# Binding the face around a tyrosine on a DUF2577 protein

A tyrosine on one of the target's strands is the only aromatic ring of its kind at this site, and it shares the face with aliphatic side chains and a scatter of charges. The target is a DUF2577 domain-containing protein from Bacillales, possibly just one domain of it, and the binder is a helical miniprotein of 68 residues. All structures and binding effects here are computed rather than measured, and may be mistaken.

Target sequence: MVEGSNVSKFVQLIRHIGYNDFDRFELATVLSPPPALRIRVDHMKIDLDAADVVVAEHLTEHGRSVRFQNDPISSASADEDSGTPSPLPSGDVLLTFKSPLQAGDRVIIASANAGQTYVILDKAVRYFGT

Starting binder: SPLESEVDEETLESIEQLARLLVGKYKGESLKTLKQKAPKFFKKRGIDSEKYRNVILQVVEREAKKAQ

Predicted complex (target, then binder):
């Protein structure tokens, strides 16, 4: 883990929203996946829905623009007549990632700002006691 | 509060947590507006807002005043 990493950004977020005894890390269970997201936090009797939570982007359906740098020879070959297969695309390509959240998943939650804010940080896996 | 003492600890904690969420969601709104929105907000999130109406309104008022 390096400087300016996700860990450093997370620490700065905690400092920004508060340093008090009420900020907590908790576990929750996904009851329903996005877009109708619902979760249950282990120590609460209530459900939180999509409007109640902030979700880390990698856990959402999202796009990322990537750039492939194709061999110039491959690009020239793609100029052939109809039916010519293209190699890898050139230039910017949008990759669309589906949400990895599924019902039954365990997630790590941060609660902050005196319990006014809940953030789903990542999925959690227990290697022992399955 | 006598009303709060008659609610089990887990349910009261849930009401307190939901009141904080409500105040955060409608930050800057009047106490009257928060109380008007509270029954539906709590009902959607698994709390019987009719059974606990008076406790909910008391806790919402308390949490709204803390957030000022």
């Amino acid at each position: 883990m390096v400087e300016g990493s996700n860990v450093s950004k997370f620490v700065q977020l905690i400092r920004h929203i508060g340093y008090n005894d009420f900020d907590r890390f908790e576990l929750a269970t996904v009851l329903s996946p996005p877009p109708a997201l619902r979760i249950r936090v282990d120590h609460m009797k209530i459900d939180l829905d999509a409007a109640d939570v902030v979700v880390a982007e990698h856990l959402t359906e999202h796009g990322r623009s990537v750039r492939f740098q194709n061999d110039p020879i491959s690009s020239a070959s793609a100029d052939e007549d109809s039916g010519t297969p293209s190699p890898l695309p050139s230039g910017d390509v949008l990759l669309t990632f589906k949400s990895p959240l599924q019902a039954g998943d365990r997630v790590i939650i941060a609660s902050a700002n005196a319990g006014q804010t809940y953030v789903i940080l990542d999925k959690a896996v227990r290697y022992f006691g399955t | 509060s006598p009303l709060e003492s008659e609610v089990d600890e887990e349910t009261l904690e849930s009401i307190e947590q939901l009141a904080r969420l409500l105040v955060g969601k409608y930050k800057g709104e009047s106490l009257k507006t928060l109380k008007q929105k509270a029954p539906k907000f709590f009902k959607k999130r698994g709390i019987d807002s009719e059974k606990y109406r008076n406790v909910i309104l008391q806790v919402v008022e308390r949490e709204a005043k803390k957030a000022q």

The binder's first helix runs from target K45 past target M44 and I46 to target G115 and the tyrosine, Y118. From the second helix, binder R45 forms salt bridges with target D49 and D52. Each mutant is made from, and compared with, the working design, meaning the best so far. Residues belong to the binder unless marked as the target's.

## The first helix and target Y118

E10Y/S14W/L21M/F41R alters both ends of the interface. E10 lies against target K45, S14 hydrogen-bonds to that lysine's backbone, L21 rests on target Y118, and F41 grazes target D52. The predicted effect is strongly negative. No reliable bound structure emerges, so there are no new contacts to inspect. Tryptophan may crowd a spot where serine approaches the target's backbone, but no single mutation can be blamed.

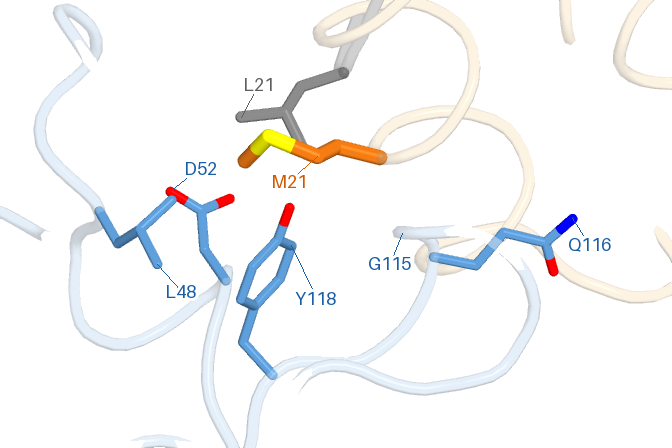
L21M near target L48, D52 and Y118, with the old side chain in gray, the new one in orange and the target's residues in blue. Each close-up shows one of several predicted models, with close polar atoms joined by dashes; the text counts only contacts that most of the models share.

In Q17G/L18I/L21N/F41H, the residues replaced touch target M44, I46, Y118 and, faintly, D52, respectively. This mutant is far less likely to bind, by the model, and its position on the target is uncertain. Glycine removes a side chain and tends to weaken helices, while asparagine makes a nonpolar contact polar; either could contribute.

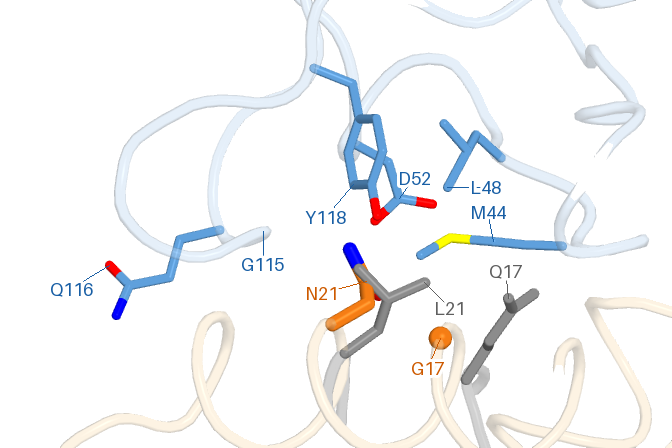
L21N and Q17G, with target M44, L48, D52 and Y118.

S14E/R20K/L21I/G24M replaces the serine bonded to target K45, the arginine against target G115, the leucine on target Y118 and a glycine just within reach of target Q116. The set is predicted to destabilize the complex severely, again leaving no trustworthy arrangement. R20K and L21I look conservative, but their effects cannot be separated from the others.

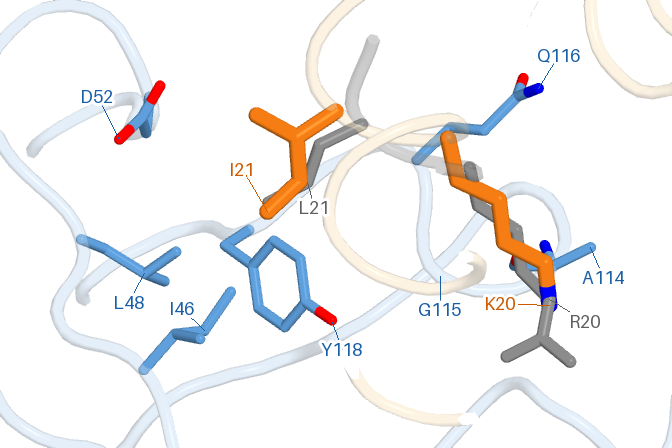
L21I and R20K beside target A114, G115, Q116 and Y118.

L21N alone changes the residue lying on target Y118. Its predicted effect is large and negative, and the model cannot place the binder with confidence. Asparagine is shorter than leucine and needs hydrogen-bond partners, so it probably makes a poor cover for the ring. This mutation could by itself account for the result of the earlier set containing it.

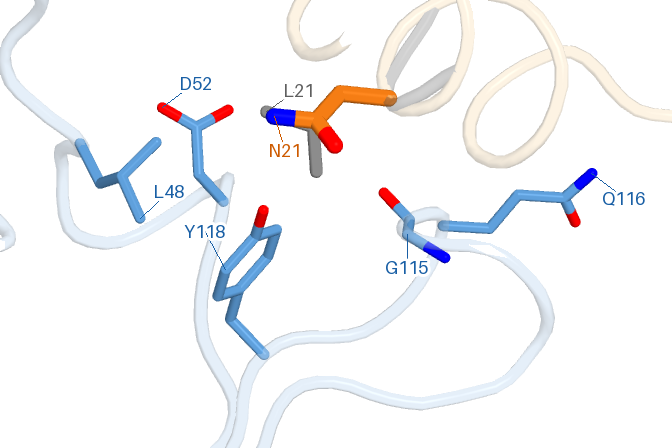
L21N laid onto the earlier design's pose, near target L48, D52 and Y118.

## The first helix and the target's charged residues

E16R reverses the charge of a residue with no lasting target contact. The mutant is about as likely to bind as the working design, by the model. The arginine finds no steady partner either, and a salt bridge that appears between E10 and target K45 brings no evident gain. The starting binder remains the working design.

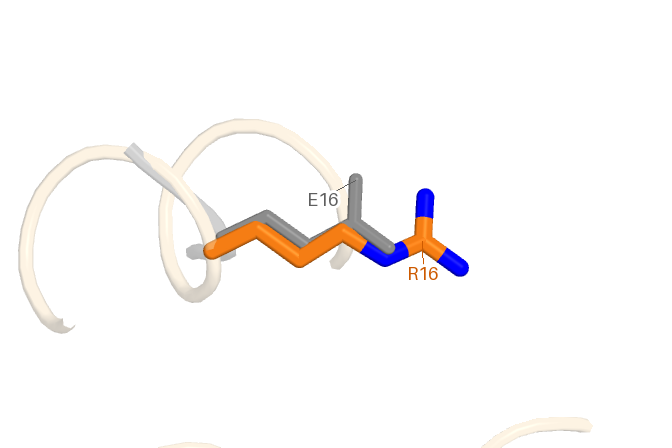
E16R, with no target residue close enough to be drawn.

Q17R lengthens the side chain lying on target M44 and gives it a positive charge. It is predicted to stabilize the complex. R17 keeps the methionine contact and forms a salt bridge with target E26, which apparently outweighs the nearby like charge of target R24. Elsewhere, E9 pairs with target R15, L21 also meets target D52, and the K44 backbone hydrogen-bonds to target R38. Arginine probably suits this spot because its stem can lie on the methionine while its tip reaches the acid. Q17R joins the working design.

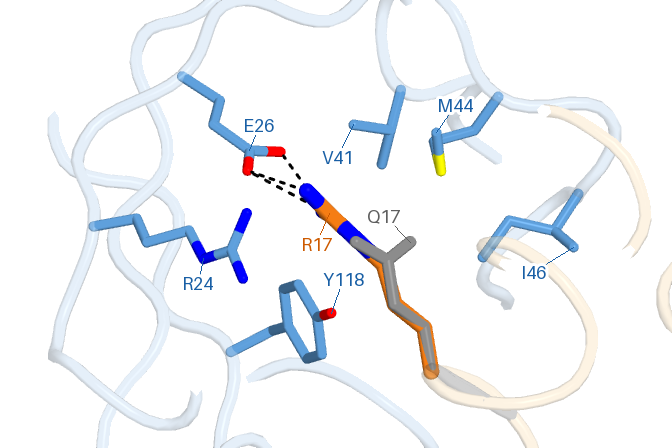
Q17R among target R24, E26, M44 and I46, with the old binder laid onto the new pose.

L18I/R20K/L21I/G24M starts from L18 on target I46, L21 on target D52 and Y118, and G24 skimming target Q116. R20 now engages target N20, D21 and G115. The predicted effect is sharply negative. Yet both isoleucines keep the leucines' partners, M24 reaches target Q116, and K20 retains the bridge to target D21 and touches target G115 and Q116, though it loses the hydrogen bond to target N20. These contacts hardly explain so large a drop. Isoleucine, branched close to the backbone, may fit the helix or the surface less well.

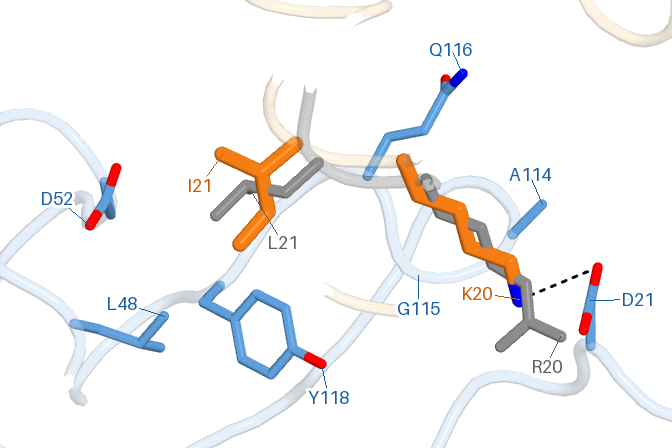
R20K and L21I near target D21, D52, G115 and Y118.

E16R is tested again in this working design, where E16 just brushes target R15. The predicted effect is neutral. R16 has no stable partner, and salt bridges from E9 to target R15 and from E13 to target R24 disappear without apparent cost. The mutation is not kept.

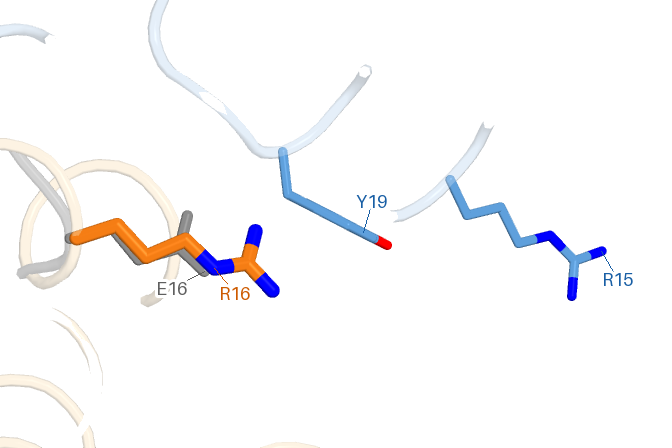
E16R with target R15 and Y19.

E13K/R20K/G24M/A67Q replaces E13, which pairs with target R24 and lies on target M44, and R20, with its links to target N20, D21 and G115. G24 and A67 are both at the fringe of target Q116. The model finds this mutant less likely to bind. K13 loses the bridge and most of its methionine contact, while K20 keeps its bridge but not the bond to target N20. M24 settles on target Q116, and Q67 stays marginal. The contacts of E9 with target R15 and L21 with target D52 also go. A lysine facing target R24 is a plausible cost, though it is not tested alone.

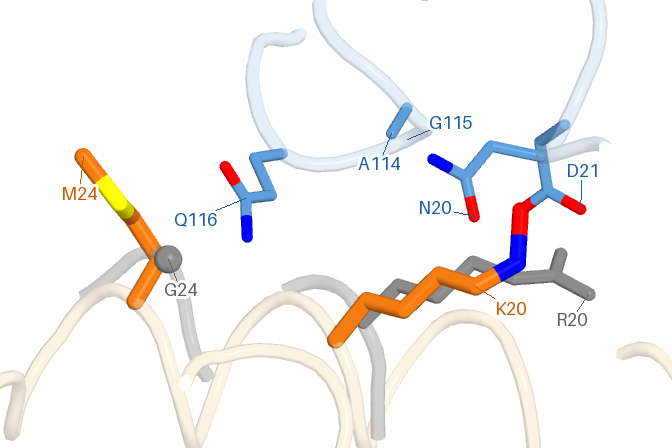
R20K and G24M beside target N20, D21 and Q116.

## The rim of the site and its nonpolar center

K66Y, on the third helix, replaces a lysine that lies against target H16 and pairs with target D21. Predicted stability is essentially unchanged. The tyrosine keeps the histidine contact but gives up the salt bridge, and E9 parts from target R15. The lysine's bridge seems dispensable, perhaps because R20 also pairs with that aspartate.

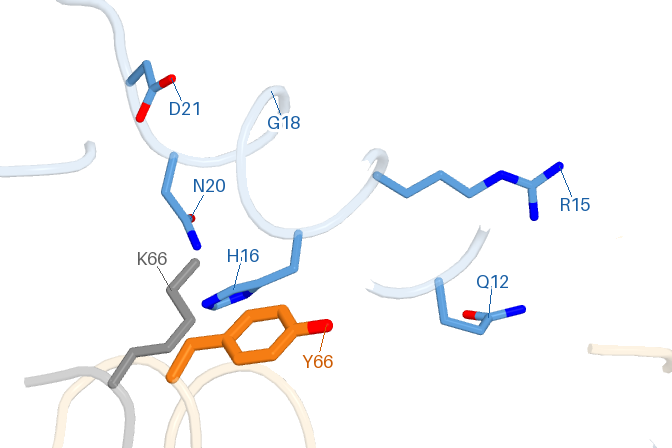
K66Y near target R15, H16 and D21.

E10S shortens a side chain resting on target H43 and K45. The model rates binding as about equally likely. Serine only skims those residues, and the contacts of E9 with target R15 and L21 with target D52 lapse, so these peripheral interactions probably contribute little.

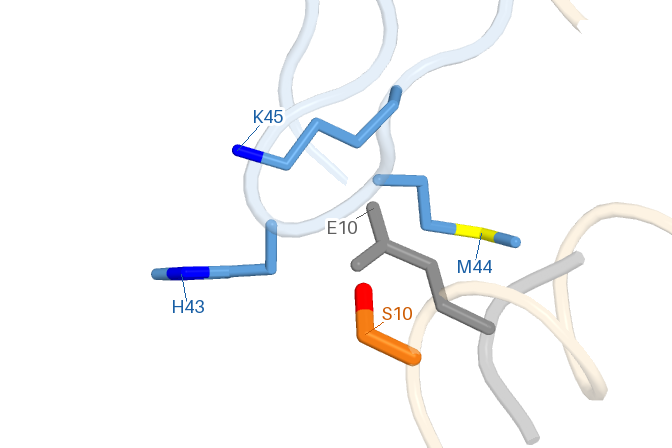
E10S with target H43, M44 and K45.

S14Q/R20K/L21Q/I47F changes the serine at target K45, the arginine at target N20 and D21, the leucine at target D52 and Y118, and a loop isoleucine on target I46. Together they are predicted to destabilize the complex greatly, with no dependable pose. A polar amide at position 21 recalls L21N and is a likely contributor, although the other mutations may also matter.

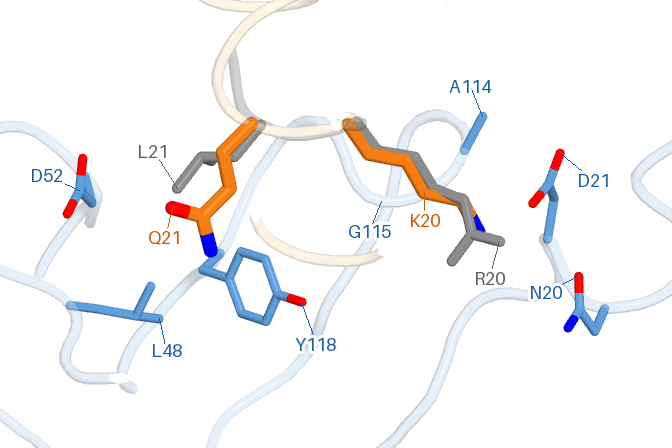
L21Q and R20K laid onto the earlier design's pose, near target N20, D21, D52 and Y118.

V23Q makes a residue at the edge of target Q116 polar. There is no appreciable predicted effect. The glutamine remains just as distant, which probably explains the tolerance, and the bridge from E9 to target R15 again drops out.

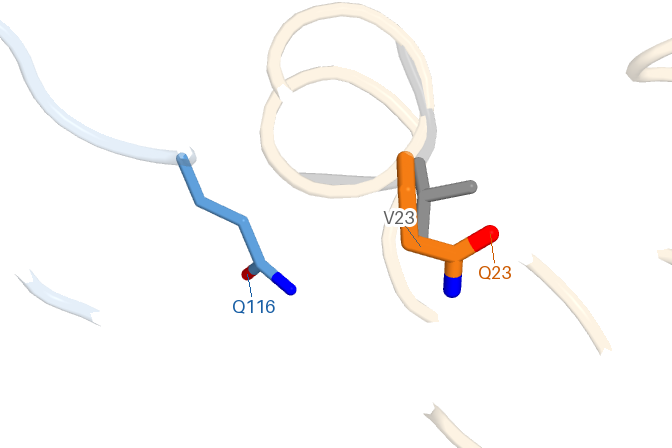
V23Q next to target Q116.

L21E puts an acid in place of the leucine against target D52 and Y118. By the model, binding becomes much less likely, and no convincing complex forms. Repulsion from the aspartate may contribute, but uncharged asparagine also fares badly here, so loss of nonpolar packing is the simpler inference.

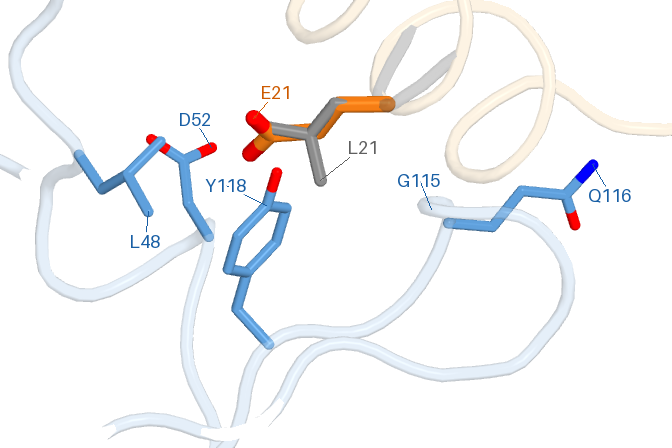
L21E laid onto the earlier design's pose, beside target L48, D52 and Y118.

S14E/L21I/G24M/A67Q alters the hydrogen bond to target K45, the packing on target D52 and Y118, and the slight contacts of G24 and A67 with target Q116. The predicted effect is heavily negative, and the binder's placement is unresolved. G24M and A67Q appeared together in a milder loss, which casts suspicion on S14E or L21I without settling it. The working design still carries only Q17R.

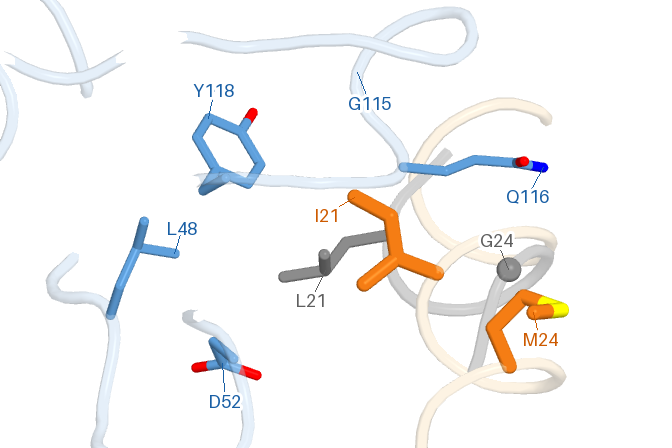
L21I and G24M near target D52, Q116 and Y118.

## The second helix and the chain ends

In E16R/K44D/S49T/A67D, K44 is the most engaged of the old residues, with a salt bridge to target D49 and a backbone hydrogen bond to target R38. E16 grazes target R15, A67 grazes target Q116, and S49 has no steady contact. The predicted effect is positive. D44 keeps the backbone bond but loses the bridge, D67 hydrogen-bonds to target Q116, and R16 and T49 have no lasting partners. K27 also bonds to target Q116 and S14 presses closer to target K45, while E9 leaves target R15 and L21 leaves target D52. The bonds to the glutamine may explain the gain, but credit belongs to the set, and all four mutations are carried forward.

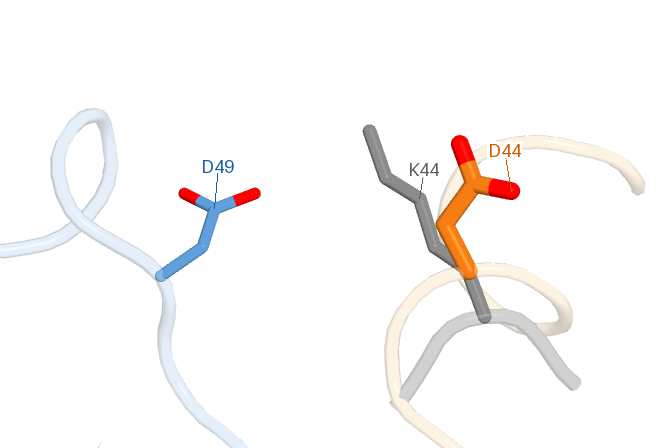
K44D with target D49.

F41K replaces a second-helix phenylalanine that only brushes target D52. It is predicted to destabilize the complex. Despite its opposite charge, the lysine makes no steady contact with the aspartate. R45 stops packing on target D52, and S14 on target K45. The ring may support the binder's own fold and so position its neighbors; F41 stays.

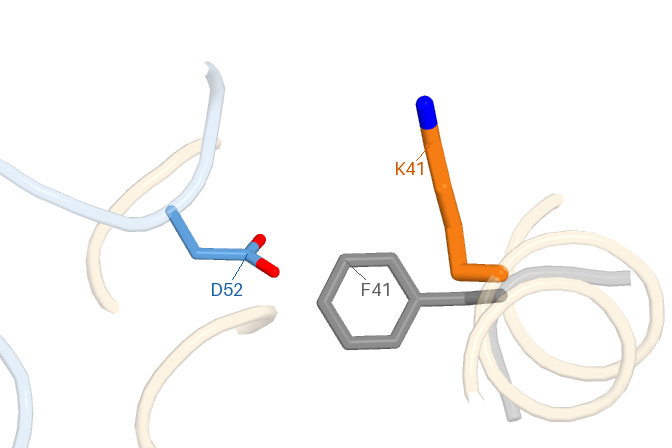
F41K with target D52.

E4I changes a residue in the N-terminal loop with no steady target contact. The mutant is more likely to bind, by the model. I4 does not engage the target either, but R16 now pairs with target D21, close to the like charge of target R24, and R20 hydrogen-bonds to the backbone of target A114. Contacts of R20 with target G115, K27 with target Q116 and I47 with target I46 are lost. The effect appears indirect, and the contacts do not reveal its cause. E4I is kept.

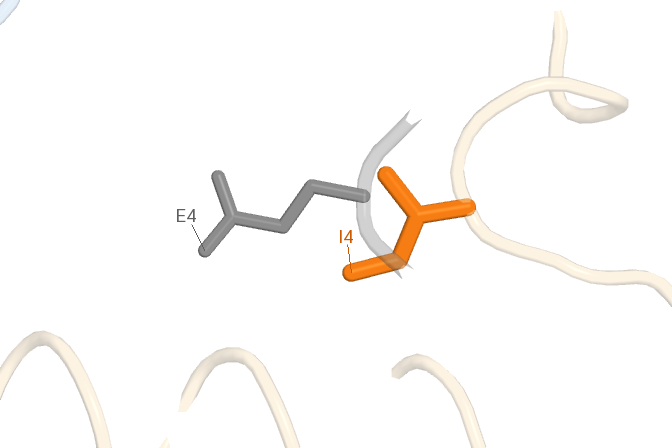
E4I, with no target residue near enough to be shown.

## The whole interface

The best design carries E4I/E16R/Q17R/K44D/S49T/A67D. It has a confidently modelled interface and is predicted to be far more likely to bind than the starting binder.

Final binder: SPLISEVDEETLESIRRLARLLVGKYKGESLKTLKQKAPKFFKDRGIDTEKYRNVILQVVEREAKKDQ

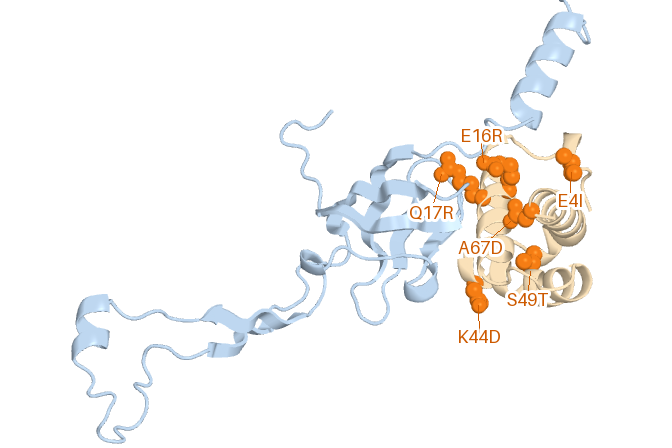
The final complex, with the target in pale blue, the binder in pale orange and the side chains that differ from the start as orange spheres.

The predictions favor a helix that lays nonpolar side chains on the target's strands and reaches charged groups on either side. Leucine at position 21, against target Y118, is the clearest preference: asparagine and glutamate are each very costly alone, and every set altering this position fares badly. Arginine is favored at position 17, where it covers target M44 and I46 and pairs with target E26.

With less direct evidence, the predictions favor keeping L18 on target I46, a small hydrogen-bonding serine at position 14 by target K45, and R20 at target D21 and A114. All were changed only in combinations. R45, never mutated, supplies a positive charge to target D49 and D52. At the rim, R16 pairs with target D21 and D67 bonds to target Q116, though neither shows a benefit by itself. Positions 10, 23 and 66 tolerate the single mutations tried.

The changes to avoid, by the model, are polar or acidic residues at position 21 and trading the ring at position 41 for a lysine. Swapping the interface leucines for isoleucine also deserves caution, since the predicted complex can keep their contacts and still be much poorer.